# A nanobody against an actinomycete helix-turn-helix regulator

A lysine projects from a helix of the target, a helix-turn-helix transcriptional regulator from Actinomycetes, offering both a positive charge and a long hydrocarbon stem. The binder that meets it is a 122-residue nanobody. All structures and outcomes here are model predictions, and none comes from an experiment.

Target sequence: MNGLTDREREVLALVGRGMSNEEIARELVLSPATAKTHVSRAMVKLGVRDRAQLVVLAYETALVTPGWSRDG

Starting nanobody sequence: QVQLQESGGGLVQPGGSLRLSCSASGSISSFDFLGWYRQALGKQRELVANIFADDGTYYIDSVKGRFTISRDNAKNMVYLQMNSLKPEDTAVYFCNANTISDDGSGRIYQYWGQGTQVTVSS

In silico complex, binder last:
């Protein structure tokens, strides 16, 4: 996992599920600013320029599975 | 609109040190993260270091333990202390400031300085 912290991996997974920074902040009991900082750290460490690229990486690293591959 | 101006580059021997400075024309505390990139002759521009809003830092492996990024929000300055310099650190160094859009795209918008040359040679 390219040196992501546990928190950064957790945030990346939630981004992969389509959650906004405000939704992530509520889910993890963080301020919106703190959630944004975690997203920023993940983006820098992964070398991506926007949120769509984070979503792609969440699937590529198996943090999130596509709906077409899920049971249910 | 912010303008960034780097200084502190120059010629130094291997093992030497330099401190790069980046002066911003506006508040650096308004950016989501700040950083330094470098571009060696014939190579793509690469990240060197970032400093985030919570003062956390990130460094590429080749500079860890040798380079330190810091900032002074009151003076609107970003710094890169470079120790134990090697010939492979020779490059133009660019200060940058970054915002992440809040329009749902999460796009990083970057603001760049003009660059300062660092040359490490015997």
């Amino acid at each position: 996992m390219n040196g992501l912290t546990d928190r950064e991996r957790e945030v990346l997974a939630l981004v992969g599920r389509g959650m906004s920074n405000e939704e992530i902040a509520r889910e993890l009991v963080l301020s919106p600013a703190t959630a944004k900082t975690h997203v920023s750290r993940a983006m820098v460490k992964l070398g991506v320029r926007d949120r769509a690229q984070l979503v792609v990486l969440a699937y590529e690293t198996a943090l999130v599975t596509p709906g077409w591959s899920r049971d249910g | 609109q912010v303008q960034l101006q780097e200084s502190g580059g120059g010629l130094v021997q291997p093992g030497g040190s330099l401190r790069l400075s980046c002066s911003a024309s506006g508040s650096i505390s308004s950016f989501d993260f700040l950083g330094w990139y470098r571009q060696a002759l014939g190579k793509q521009r690469e990240l060197v270091a970032n400093i985030f809003a919570d003062d956390g830092t990130y460094y590429i492996d080749s500079v860890k333990g040798r380079f330190t990024i810091s900032r002074d929000n009151a003076k609107n300055m970003v710094y890169l202390q470079m120790n134990s310099l090697k010939p492979e650190d020779t490059a133009v160094y660019f200060c940058n400031a970054n915002t992440i859009s809040d329009d749902g795209s999460g796009r990083i918008y970057q603001y760049w300085g003009q660059g300062t040359q660092v040359t490490v040679s015997s």

Numbering runs sequentially along each chain, without an antibody numbering scheme. The lysine is target K36, and its helix also presents T37, S40, R41, M43, V44 and K45 before giving way to a loop containing R49 and D50. The nanobody's binding loops CDR1 and CDR2 face the helix, while CDR3 reaches from K36 to R49 and R51. Each variant is compared with the parent, the best design up to that point.

Variant 1. D32→N in CDR1 with Q110→R in CDR3 is computed to be unfavorable. In the parent, D32 forms a salt bridge with target K36, and Q110 hydrogen-bonds to target R49. The variant cannot be placed with confidence. Removing a negative charge near one basic residue and adding a positive charge near another could both hurt.

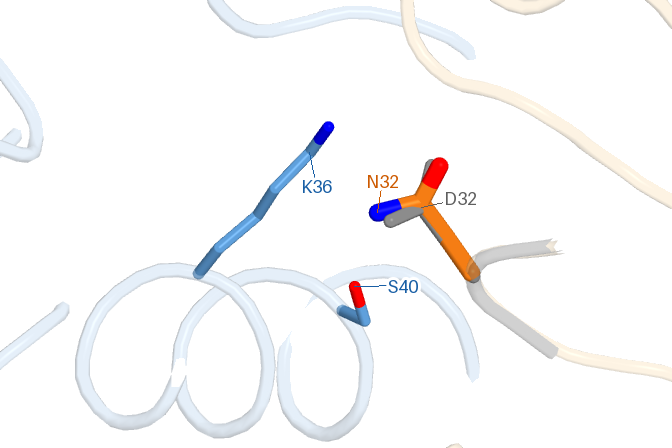
D32→N near target K36 and S40, laid onto the parent's pose, with the old side chain gray, the new one orange and target residues blue. The close-ups each come from a single predicted structure, whose polar contacts are dashed; the text counts only contacts that most of the models share.

Variant 2. F33→Y in CDR1 with F52→Q in CDR2 comes out behind in the prediction. Both phenylalanines rest against target S40 and V44, and F52 also touches R41. No reliable pose emerges. Both replacements are more polar, which may suit the valine poorly, but their effects cannot be separated.

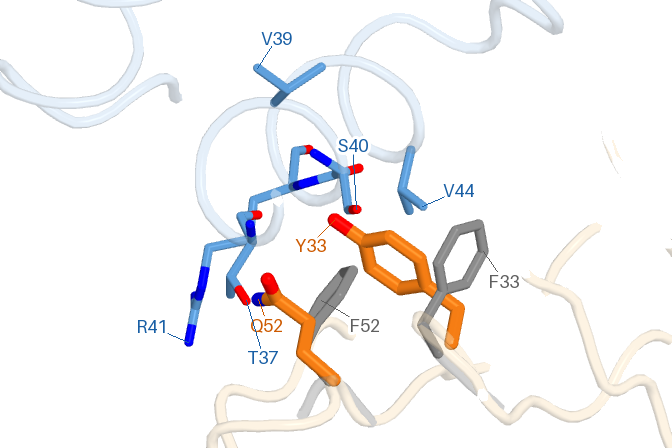
F33→Y and F52→Q laid onto the parent's pose, near target S40, R41 and V44.

Variant 3. The calculation disfavors G106→F with R107→I, both in CDR3. The original residues only graze the target around R49 and D50, yet the variant's placement becomes uncertain. Glycine permits backbone angles that phenylalanine rarely adopts, so a change in loop shape is one possible cause.

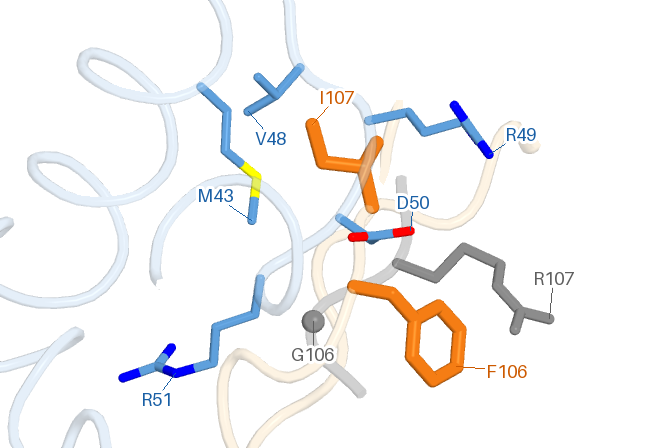
G106→F and R107→I beside target M43, R49, D50 and R51.

Variant 4. I108→M in CDR3 comes out about level with the parent in the prediction. Like isoleucine, methionine lies against target M43 and R49 and keeps the hydrogen bond between the two backbones at R49, although a second bond to R49 disappears. Either hydrophobic side chain seems to serve in this setting, and I108 stays.

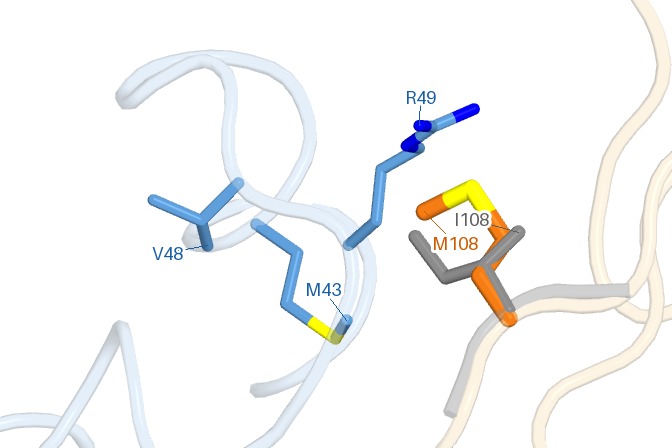
I108→M next to target M43, V48 and R49.

Variant 5. R107→I with I108→L is computed to be roughly neutral. L108 has no lasting target contact, while I107 takes over the packing against target M43 and R49 and the backbone bond to R49. Binder S101 and G104 gain backbone hydrogen bonds to target N21 and R51, respectively, and binder D54 loses its packing against T37. CDR3 apparently rearranges to supply the same hydrophobic contact from another position. The parent stays.

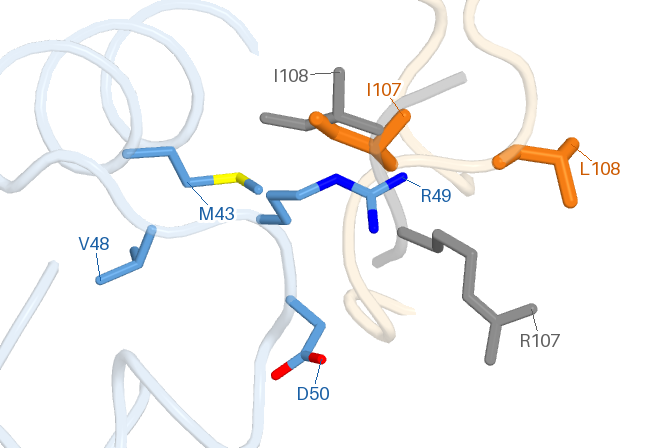
R107→I and I108→L alongside target M43, R49 and D50.

Variant 6. N50→W with G56→E, both in CDR2, is disfavored by the calculation. In the parent, N50 sits against target V44 and G56 brushes target R41. The model finds no dependable arrangement for the variant. Tryptophan may be too bulky here, or the loop may need its glycine.

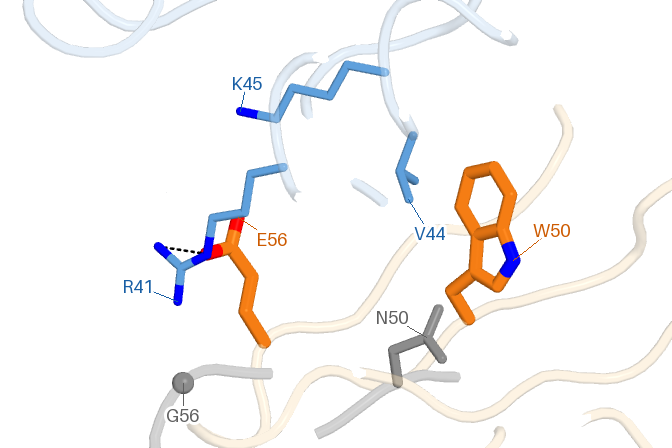
N50→W and G56→E near target R41, V44 and K45.

Variant 7. D32→Q in CDR1 with S105→Y in CDR3 falls behind in the prediction. The parent's D32 pairs with target K36, and its S105 backbone bonds to that of target R51. The variant has no trustworthy pose. This echoes variant 1, which also neutralizes D32, though each carries another substitution that could be responsible.

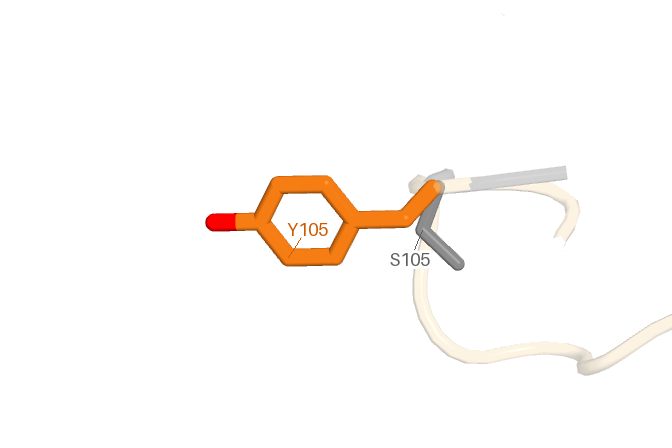
S105→Y, with no target residue close enough to be drawn.

Variant 8. For A53→L in CDR2, the calculation shows no clear preference. Alanine makes only glancing contact with target T37, and so does leucine. The extra carbons seem to find nothing further to cover, so A53 remains.

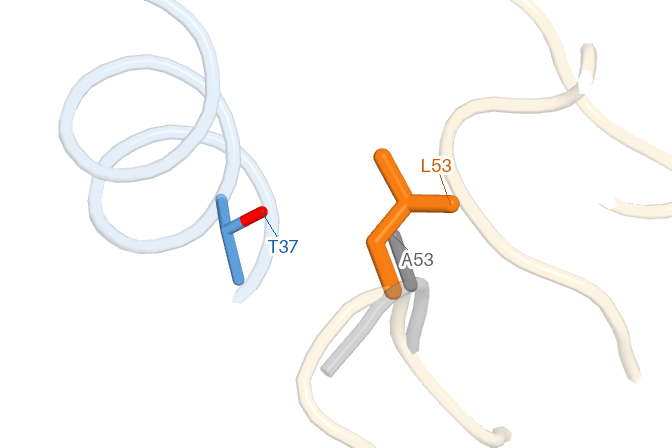
A53→L beside target T37.

Variant 9. F33→V with Q110→E is computed to be unfavorable. The parent's F33 covers target S40 and V44, and Q110 bonds to target R49. The variant's position on the target is unresolved. Valine may be too short to replace the ring. Glutamate ought to suit a nearby arginine, but any benefit is invisible in this combination.

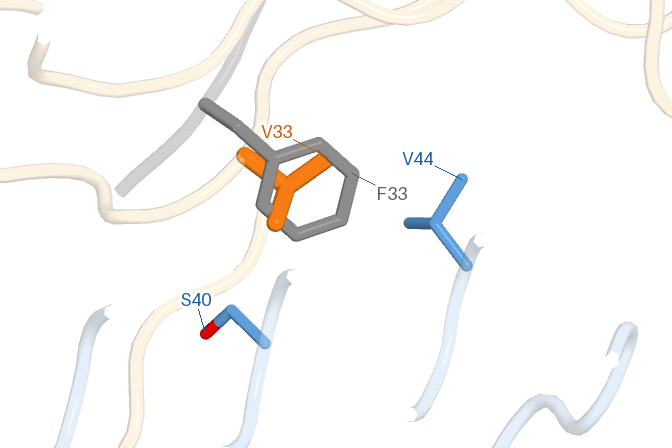
F33→V facing target S40 and V44.

Variant 10. I100→H with S105→A, both in CDR3, is computed to be favorable. I100 lies against target K36 and S40, with a backbone hydrogen bond to K36. H100 packs against K36 and V39 and hydrogen-bonds to both S40 and the K36 backbone. A105 gives up the backbone bond to target R51, binder I108 loses its backbone bond to R49, and binder D54 no longer rests on T37. Histidine's ability to pack and hydrogen-bond at once plausibly outweighs these losses, though neither substitution is isolated. Both pass into the new parent.

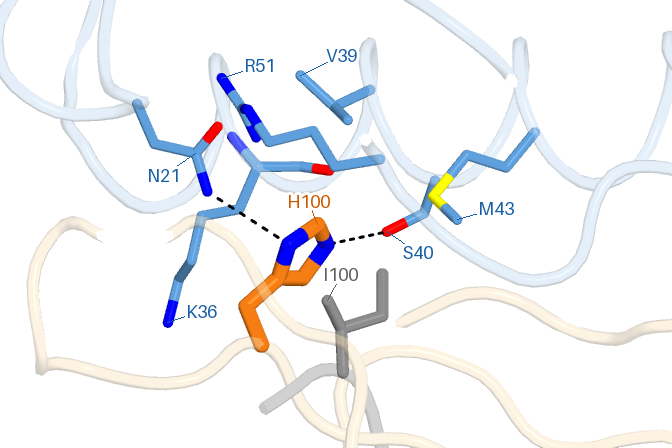
I100→H among target N21, K36, V39, S40 and M43.

Variant 11. H100→I with I108→F comes out far behind in the prediction. In the parent, H100 bonds to target K36 and S40, and I108 leans on target M43. The variant cannot be positioned reliably. The reversion removes the histidine's polar ring, while phenylalanine may crowd M43, and either could contribute.

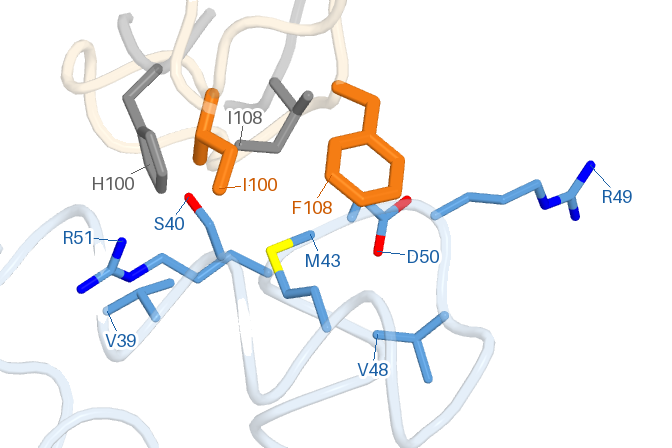
H100→I and I108→F around target V39, S40, M43 and R49.

Variant 12. I108→M, now made on the parent carrying H100 and A105, is disfavored by the calculation. Isoleucine touches target M43, while methionine touches both M43 and D50. The contacts do not explain the decline. Since the same substitution is neutral in variant 4, its effect appears to depend on the rest of CDR3.

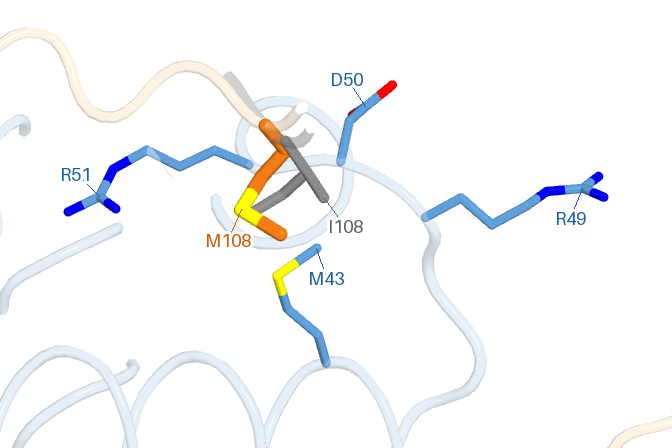
I108→M close to target M43, R49 and D50.

Variant 13. The calculation strongly favors F33→I in CDR1 with Y58→E in CDR2. The pose shifts, and I33 sits against target S40 and R41, where F33 covers S40 and V44. E58 trades the tyrosine's packing against target V44 and K45 for a salt bridge with R41. Binder D32 gains packing against T37 and S40 and a hydrogen bond to S40. Meanwhile, binder N50 leaves V44, and binder F52 leaves S40 and V44. The new charge pair and a more compact hydrophobic side chain may together let the nanobody seat better on the helix. Both substitutions are carried forward.

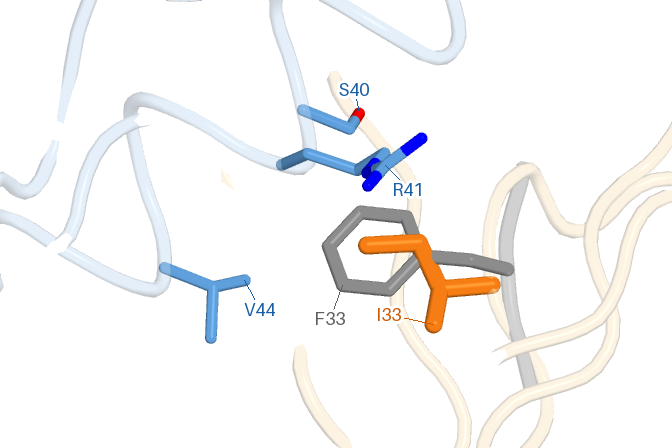
F33→I near target S40, R41 and V44, with the old binder laid onto the new pose.

Variant 14. G104→N with R107→N, both in CDR3, is computed to be unfavorable. Before and after, position 104 only skims target R51, and position 107 skims target R49 and D50. These unchanged contacts offer no explanation, and the cost may lie within the binder's loop.

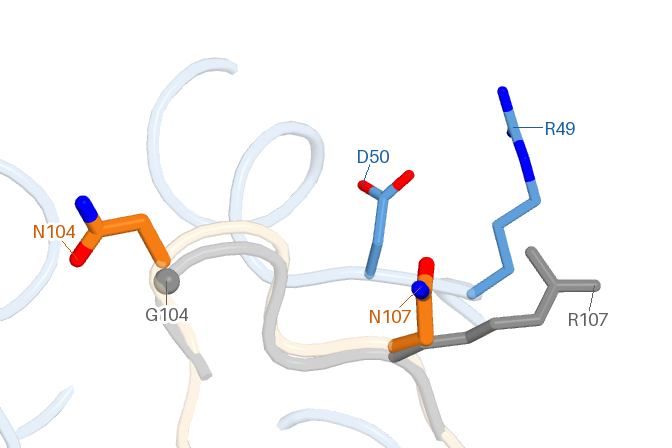
G104→N and R107→N near target R49 and D50.

Variant 15. G104→N with G106→E is strongly disfavored by the calculation. In the parent, G104 lies at the edge of target R51, and G106 bonds to it backbone to backbone. The variant yields no convincing pose. Because variant 14 keeps a pose with N104, suspicion falls on E106 or on losing both glycines together. As in variant 3, the loop may need glycine at 106.

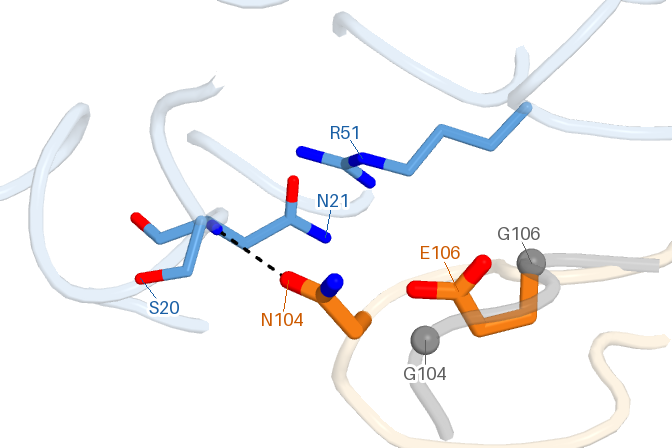
G104→N and G106→E near target S20, N21 and R51.

Variant 16. D54→P in CDR2 comes out ahead in the prediction. The parent's D54 hydrogen-bonds to target T34, whereas P54 nestles against target A33 and T34. Binder A53 also gains a backbone hydrogen bond to target T37. Proline's nonpolar ring suits these small residues, and its rigidity may hold the neighboring backbone in place. The substitution is kept.

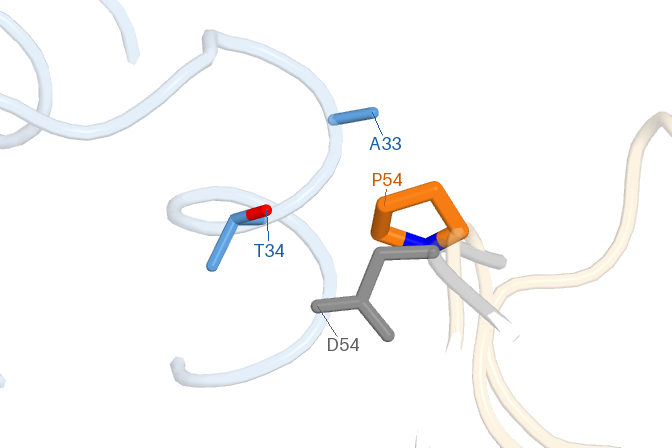
D54→P against target A33 and T34.

Variant 16 is the best design overall, combining F33→I, D54→P, Y58→E, I100→H and S105→A. It comes out far ahead of the starting nanobody in the prediction, with a confidently modelled interface.

Final nanobody sequence: QVQLQESGGGLVQPGGSLRLSCSASGSISSFDILGWYRQALGKQRELVANIFAPDGTEYIDSVKGRFTISRDNAKNMVYLQMNSLKPEDTAVYFCNANTHSDDGAGRIYQYWGQGTQVTVSS

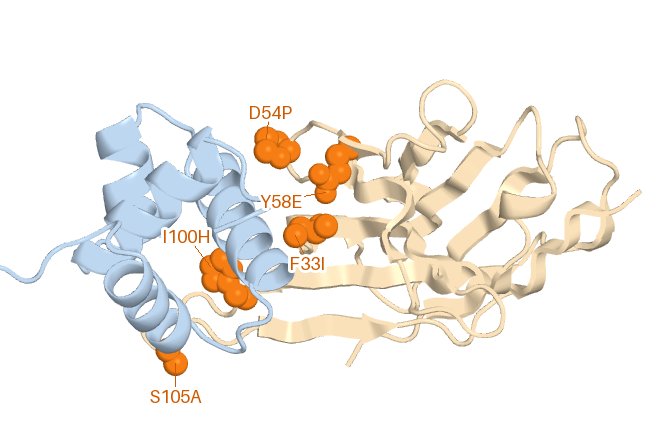
The final complex, with the target pale blue, the binder pale orange and side chains that differ from the start shown as orange spheres.

Against this target, the predictions favor a binder that combines compact packing with polar contacts around target K36 and S40. An acidic side chain at binder position 32 pairs with K36 and bonds to S40. Histidine at 100 bonds to target N21, K36 and S40 while touching V39 and M43. Along the helix, binder I33 covers S40, R41 and V44, F52 covers T37 and R41, and proline at 54, the only gain traced to a single substitution, fits A33 and T34. Glutamate at 58 arrives with a large computed gain, but its salt bridge is absent from the final contacts, so its role is less certain.

At the target's loop, the predictions favor isoleucine at binder position 108 against M43 and R49, with backbone hydrogen bonds from 108 to R49 and from 105 and 106 to R51. They disfavor variants that neutralize D32, replace the glycines at 104 or 106, or put large aromatic side chains at 50, 105 or 108. Those warnings all come from paired substitutions, so they mark likely risks without assigning blame to any one residue.